How can a binder bury greasy side chains on a protein's strands while satisfying the polar and charged groups scattered among them? That is the problem posed by this site on a cupin domain-containing protein from Eubacteriales. Every structure and binding effect described here comes from prediction, not measurement.

Target sequence: MNNVPFTLSQVRPIRDAMTVSRPSGLGYGVPVTWFSLGAGTSITPEYYDCTTLYLGGEGNGKFLLGVDGQEVSVKPGEVLYVPPKTLCGTKTDSGMIYTEIILKKENFTMNNIIKAGQPTELKNLISYEEGSIANLDIAHADNMKFVLMAFDEGTGLTPHRAPGNAILTALEGKAIIGYEGKDYELNAGESFRFDKNGLHSVTAQGKFKMSLLLVIE

Starting nanobody, the first lead: QVQLQESGGGLVQPGGSLRLSCAASGRTFSDYAMGWFRQAPGKGREFVASISSSGSSTDYTDSVKGRFTISRDNAKNTMYLQMNNLKPEDTATYYCARGGYWSPWWWPELYSHWGQGTQVTVSS

Predicted complex (target, then binder):
Amino acid sequence: MNNVPFTLSQVRPIRDAMTVSRPSGLGYGVPVTWFSLGAGTSITPEYYDCTTLYLGGEGNGKFLLGVDGQEVSVKPGEVLYVPPKTLCGTKTDSGMIYTEIILKKENFTMNNIIKAGQPTELKNLISYEEGSIANLDIAHADNMKFVLMAFDEGTGLTPHRAPGNAILTALEGKAIIGYEGKDYELNAGESFRFDKNGLHSVTAQGKFKMSLLLVIE
Amino acid sequence: QVQLQESGGGLVQPGGSLRLSCAASGRTFSDYAMGWFRQAPGKGREFVASISSSGSSTDYTDSVKGRFTISRDNAKNTMYLQMNNLKPEDTATYYCARGGYWSPWWWPELYSHWGQGTQVTVSS
Repeated sequence: MNNVPFTLSQVRPIRDAMTVSRPSGLGYGVPVTWFSLGAGTSITPEYYDCTTLYLGGEGNGKFLLGVDGQEVSVKPGEVLYVPPKTLCGTKTDSGMIYTEIILKKENFTMNNIIKAGQPTELKNLISYEEGSIANLDIAHADNMKFVLMAFDEGTGLTPHRAPGNAILTALEGKAIIGYEGKDYELNAGESFRFDKNGLHSVTAQGKFKMSLLLVIE
Repeated sequence: QVQLQESGGGLVQPGGSLRLSCAASGRTFSDYAMGWFRQAPGKGREFVASISSSGSSTDYTDSVKGRFTISRDNAKNTMYLQMNNLKPEDTATYYCARGGYWSPWWWPELYSHWGQGTQVTVSS
């Protein structure tokens, strides 16, 4: 995956009658996998001994939770928190894309604003603060951070190098992403990969909201 | 409005130790993550260490891991940086900073309040 703006549909397009997954490659300790399900396909419910998070992508489909198979929809920009040992499957009539994040570390902290089994729209959890960048943790552990940021107009993160790999996803508005000497426009619904130690910056163009998933190996 | 004041800087030989303190005014110190940054002449501000509001989570830049320890005493509204085995490249002005609610970060733009700085010079 190159360091340019992307959408999940570009890297994991929905294909007829196929179920496909691809590791994001962010880091061993926090497996992040992109799933693409073709129309009329499903993934049999399974569970993990650890917490999982699901990020909704393009398409339409249902997550099937627990022994009763409770159906929930997870839309683009939403997160679904699934506790350990909870059966979770997926199905779609028309095709769907989603991200699976496995929190293997037992001592992670999950923000209680995210309720188990309840899809939650990430951009609505954080508000802009005048003249500054607001931030809100969704989950963190020694080896990962999942955070929201809201940039007021005129704000930005100046160039830095981070100790891990990250995926930044634009939730609202747009920004200019600087990466290793080049600038890229990032619009809502698009993502950008920061490699460990890559020089990156984020400059809001108007008001801008994003999520950041950082994995430290 | 919170005010931050660093102390404990000075001149030390390579291999020596210093302990920096950051005294914070105000009633909400324990609600906020805190960090230490440093700046050498002619360079940008560099992340050194950060600590969560409760003190339960810490992070360090690679060049200081194993040598520096960040801590906080919320009853005294004070954050500390214990610096052991100091090296010439640690020479800088050290700033304490107050971050956002809960988790610390390495980006200085996520820190809303800054101290005036204390000089640390490591020289033989």

Residues are numbered sequentially along each chain, without an antibody numbering scheme. All replacements are in the nanobody, which initially meets the target through its CDR3 loop.

## Mutant 1

What does G100D+S103D do in CDR3? Predicted affinity falls sharply. In the current lead, G100 grazes target N135 and S103 hydrogen-bonds to target D137. The mutant has no reliable pose. A carboxylate at 103 plausibly repels D137, but losing glycine's flexibility could also matter.

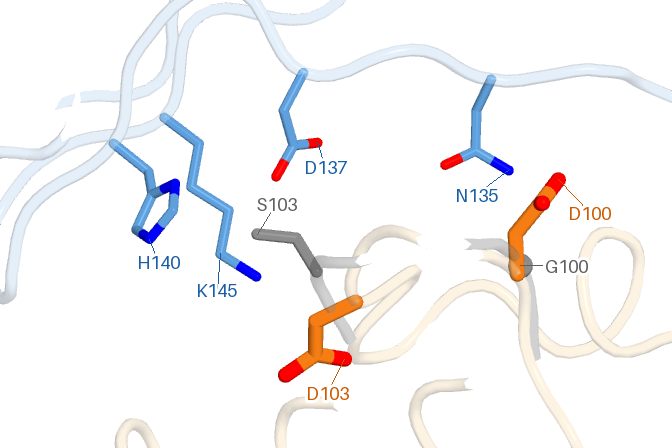
G100D+S103D is laid onto the earlier pose near target N135, D137, H140 and K145, with old side chains gray, new ones orange and target residues blue. In every panel, a dashed line is a polar contact in that particular model; the text goes by what most predictions agree on, which may be fewer bonds.

## Mutant 2

How does P104T+E109G fare? The modelled interface deteriorates badly. The backbone of P104 hydrogen-bonds to target K145, while E109 rests against target L157 and T158 and hydrogen-bonds to the latter's side chain and backbone. No dependable pose emerges. Glycine removes that carboxylate and threonine lacks proline's rigidity, so either could be responsible.

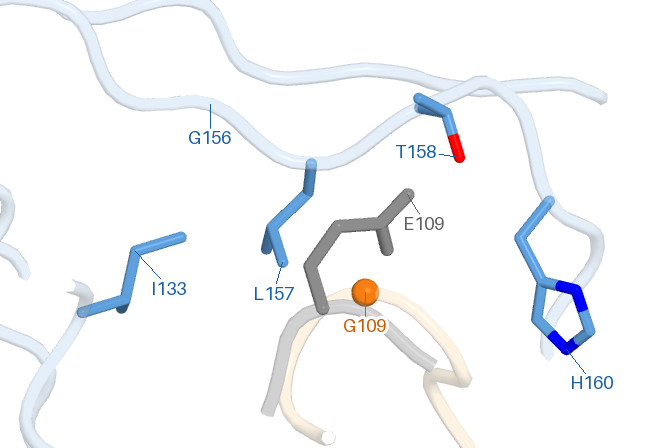
E109G is shown with target L157, T158 and H160.

## Mutant 3

What follows from W102L+S103D? It underperforms in silico, so the starting design remains the current lead. W102 lies against target T109, N111, D137 and H140, and leucine offers less surface. Without a trustworthy pose, that loss cannot be separated from the suspected repulsion between binder D103 and target D137.

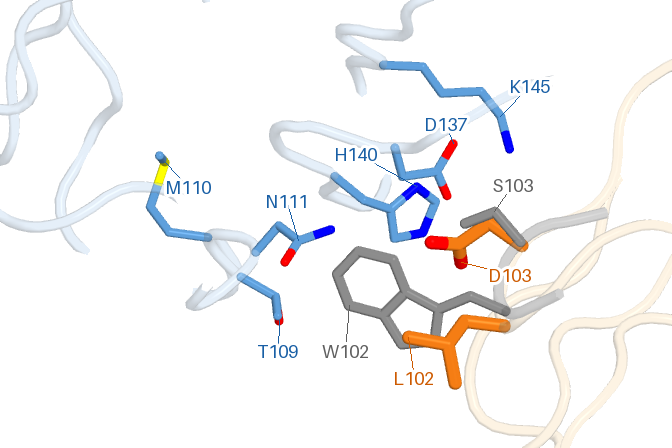
W102L+S103D appears beside target T109, N111, D137 and H140.

## Mutant 4

What about Y101K+W107Y, also in CDR3? Computed binding goes up, and both replacements are kept. Position 101 makes no lasting target contact with either residue. Y107 retains tryptophan's contacts with target M149, L157, H160 and H200, gives up L212, and adds a hydrogen bond to H200. A ring tipped with a hydroxyl seems to suit this partly greasy, partly polar pocket, although K101 may contribute indirectly.

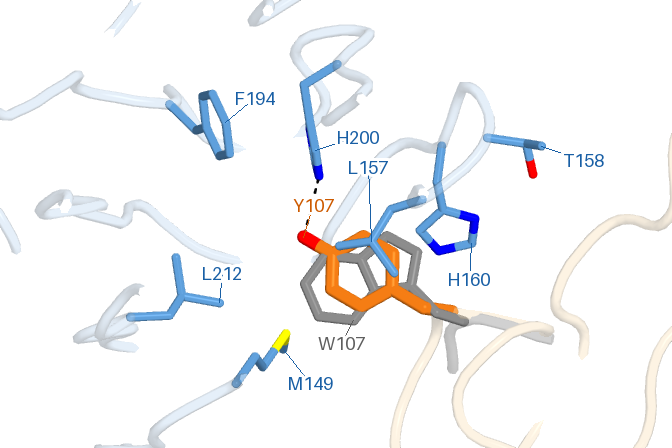
W107Y is shown among target M149, L157, H160, H200 and L212.

## Mutant 5

How does P104Y+E109D compare with the current lead? It is predicted to weaken binding, and its pose is uncertain. Tyrosine puts a bulky ring where proline holds its backbone toward target K145, and aspartate shortens the acid that reaches target T158. Either might unsettle the loop.

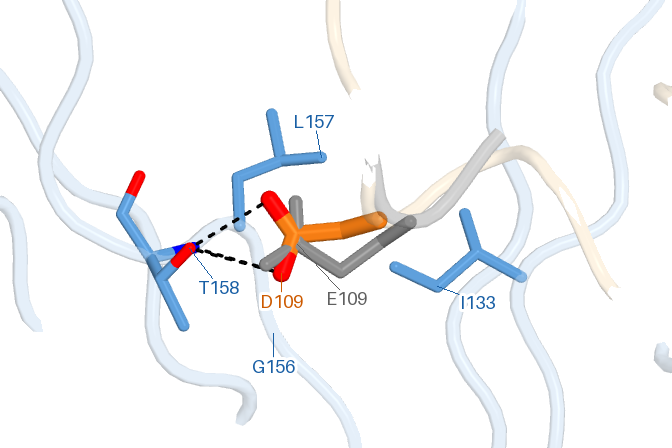
E109D is drawn near target L157 and T158.

## Mutant 6

What happens with D59L+W105F? The modelled interface improves, making this the current lead. In CDR2, D59 has no steady partner, whereas leucine brushes target P163 and I216. In CDR3, F105 keeps tryptophan's contacts with target K145, V147 and M149 but trades L212 for N135.

Elsewhere, binder W106 picks up target L212, binder S103 meets target H140, and framework D62 forms a salt bridge with target K196. The nanobody may be seating more snugly, though this pair does not reveal which replacement is responsible.

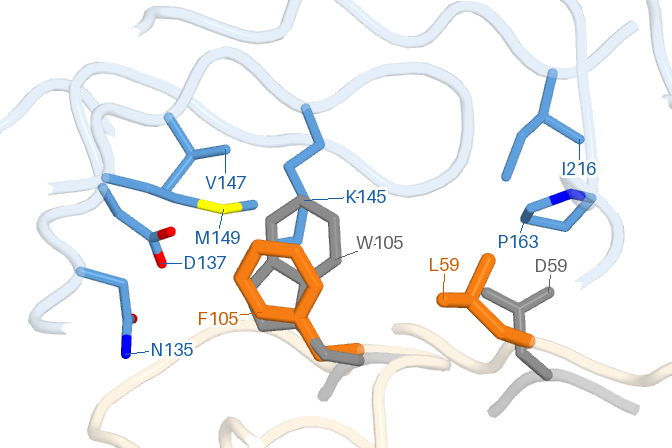
D59L+W105F is shown with target N135, K145, V147, M149, P163 and I216.

## Mutant 7

Does the CDR3 replacement L110I matter? Predicted affinity rises, and isoleucine is carried forward. Leucine sits against target I133 and M149, while isoleucine only skims target N135 and M149. Binder Y107 also loses its contact with M149. These sparser contacts do not explain the gain.

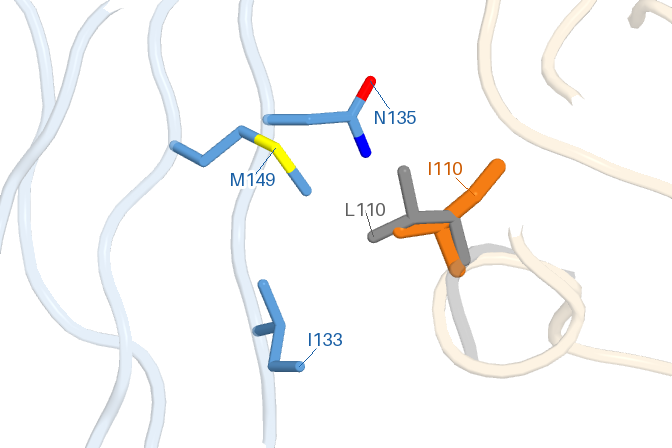
L110I appears with target I133, N135 and M149.

## Mutant 8

Where does L59F+Y107N lead? Computed binding drops steeply, and no convincing pose is found. In the current lead, L59 nestles against target P163 and I216, and Y107 lies against target L157, H160 and H200. Asparagine can hydrogen-bond but lacks tyrosine's reach and aromatic face. Phenylalanine may also be too bulky at 59, so the cause stays open.

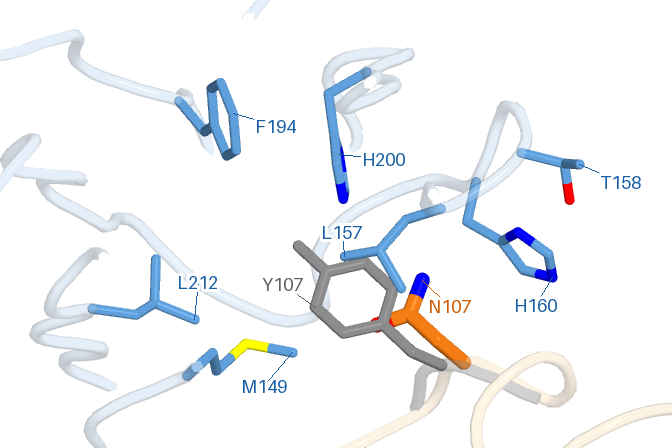
Y107N is shown among target M149, L157, H160 and H200.

## Mutant 9

What does E109D do alone? It underperforms by a wide margin in silico. Aspartate keeps the contacts with target L157 and T158, hydrogen bonds included. Farther away, binder D62 loses a hydrogen bond to target N197, and binder S103 loses its backbone hydrogen bond to target D137 while coming to rest against that residue. The shorter acid may hold T158 only by pulling the nanobody out of position.

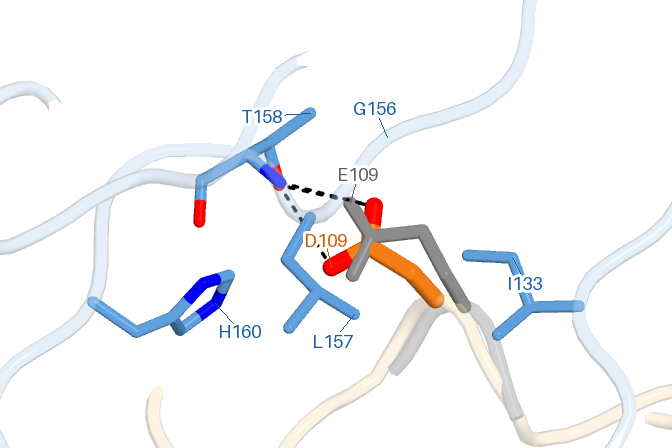
E109D is shown beside target L157, T158 and H160.

## Mutant 10

How does W102D+P108R perform in CDR3? It is predicted to strengthen binding and becomes the current lead. P108 simply leans on target H160. Arginine keeps that contact, hydrogen-bonds to target T158 and H160, and bonds to H160 through its backbone too. Binder Y107 regains target M149 and L212.

W102, by now only lightly touching the target, gives way to an acid close to the like charge of target D137. Arginine's new bonds look the likelier source of the gain, but neither replacement is tested alone.

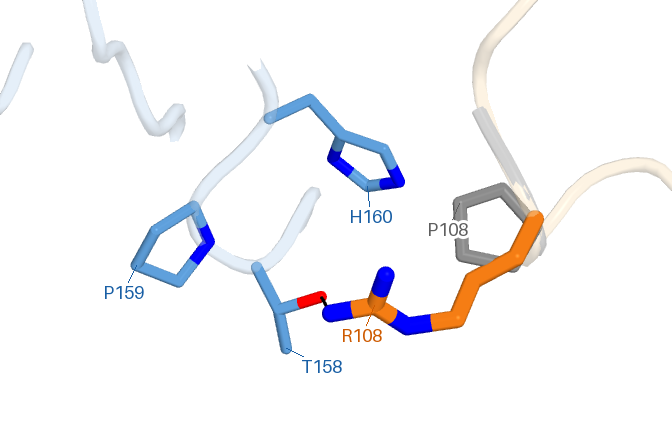
P108R is drawn with target T158, P159 and H160.

## Mutant 11

What is the effect of R108P+E109D? Predicted affinity falls. Proline still touches target H160 but forfeits arginine's hydrogen bonds, while D109 keeps its hold on target T158. Binder Y107 leaves target M149, and the backbone bond from binder S103 to target D137 disappears, as it does with E109D alone. Both replacements may contribute.

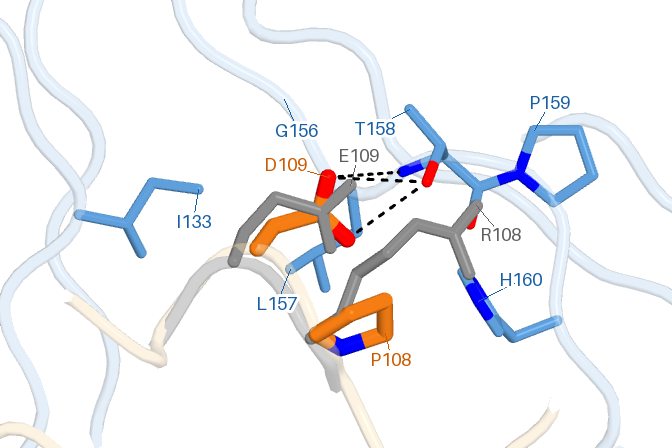
R108P+E109D appears with target L157, T158, P159 and H160.

## Mutant 12

How does L59D+R108P turn out? The modelled interface deteriorates markedly. Aspartate exchanges leucine's contacts with target P163 and I216 for a salt bridge to target K145, and position 108 again loses its hydrogen bonds. The backbone of binder S103 also lets go of target D137. The new bridge apparently cannot cover these losses.

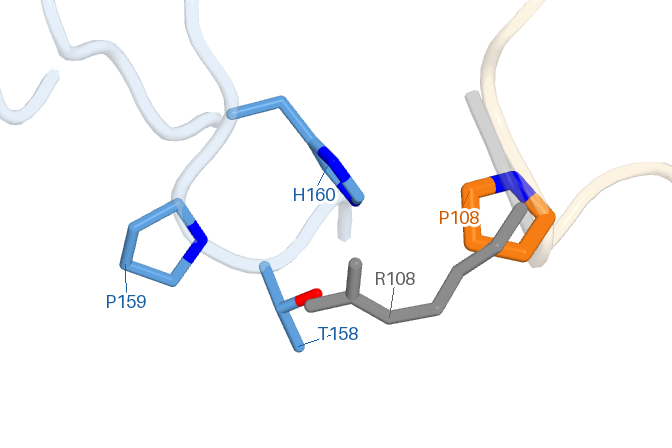
R108P is shown near target T158, P159 and H160.

## Mutant 13

And L59D by itself? Computed binding goes far down, even with R108 in place. The same exchange of nonpolar contact for a bridge to target K145 occurs, and binder S103 again loses its backbone bond to target D137. Two like-charge pairings ease, binder K65 with target K196 and binder D102 with target D137, yet that does not compensate. This isolates leucine's advantage over aspartate, probably its fit against target P163 and I216.

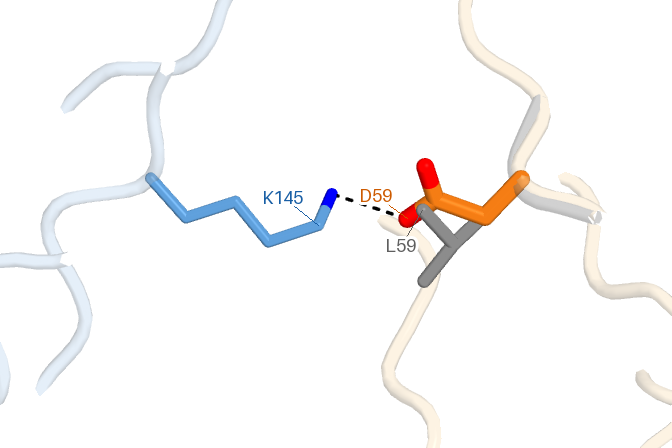
L59D is shown near target K145, with the old binder laid onto the new pose.

## Mutant 14

What comes of F105W+R108P? It is predicted to weaken binding greatly. W105 touches the same target residues as phenylalanine and adds a hydrogen bond to target N135, but proline sheds arginine's bonds, and binder Y107 loses target M149 and L212. The larger ring may crowd the loop, although its effect is entangled with that of R108P.

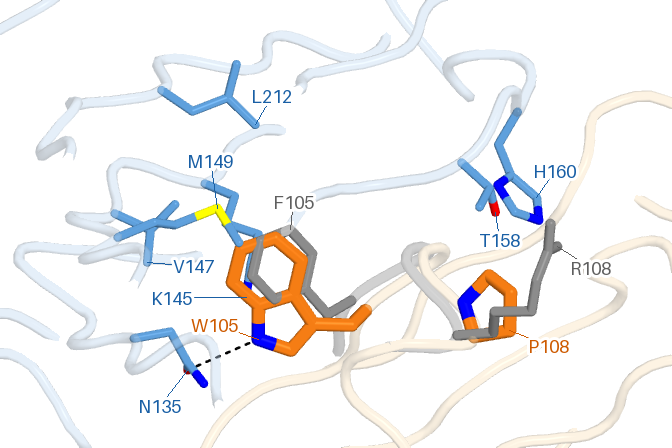
F105W+R108P is shown with target N135, K145, V147, M149, T158 and H160.

## What the target favors

Mutant 10 is the best design overall, carrying D59L+Y101K+W102D+W105F+W107Y+P108R+L110I. It far outperforms the starting nanobody in silico, and its interface is predicted with confidence.

Its sequence: QVQLQESGGGLVQPGGSLRLSCAASGRTFSDYAMGWFRQAPGKGREFVASISSSGSSTLYTDSVKGRFTISRDNAKNTMYLQMNNLKPEDTATYYCARGGKDSPFWYREIYSHWGQGTQVTVSS

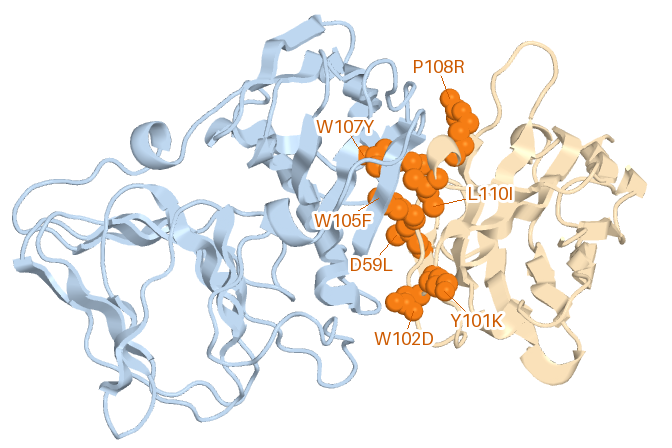
The whole complex is shown with the target pale blue, the binder pale orange and side chains that differ from the start as orange spheres.

The predictions favor an aromatic CDR3 core: F105 over target V147 and M149, W106 against target P163, L212 and L214, and Y107 offering both a ring and a hydrogen bond to target H200. Around it, they favor polar groups with suitable reach: small, neutral S103 for target D137 and K145, the P104 backbone for K145, and long R108 and E109 for target T158, with R108 also engaging H160. Outside CDR3, leucine at 59 covers target P163 and I216, and framework D62 pairs with target K196. Isoleucine is preferred to leucine at 110, for unclear reasons.

The clearest things to avoid are aspartate at 59 and a shortened acid at 109, each costly alone in the models. Aspartate at 103, asparagine at 107, replacing P104 and restoring proline at 108 are also suspect, though they are tested only alongside other changes. An extra salt bridge or hydrogen bond does not guarantee a predicted gain when contacts elsewhere give way.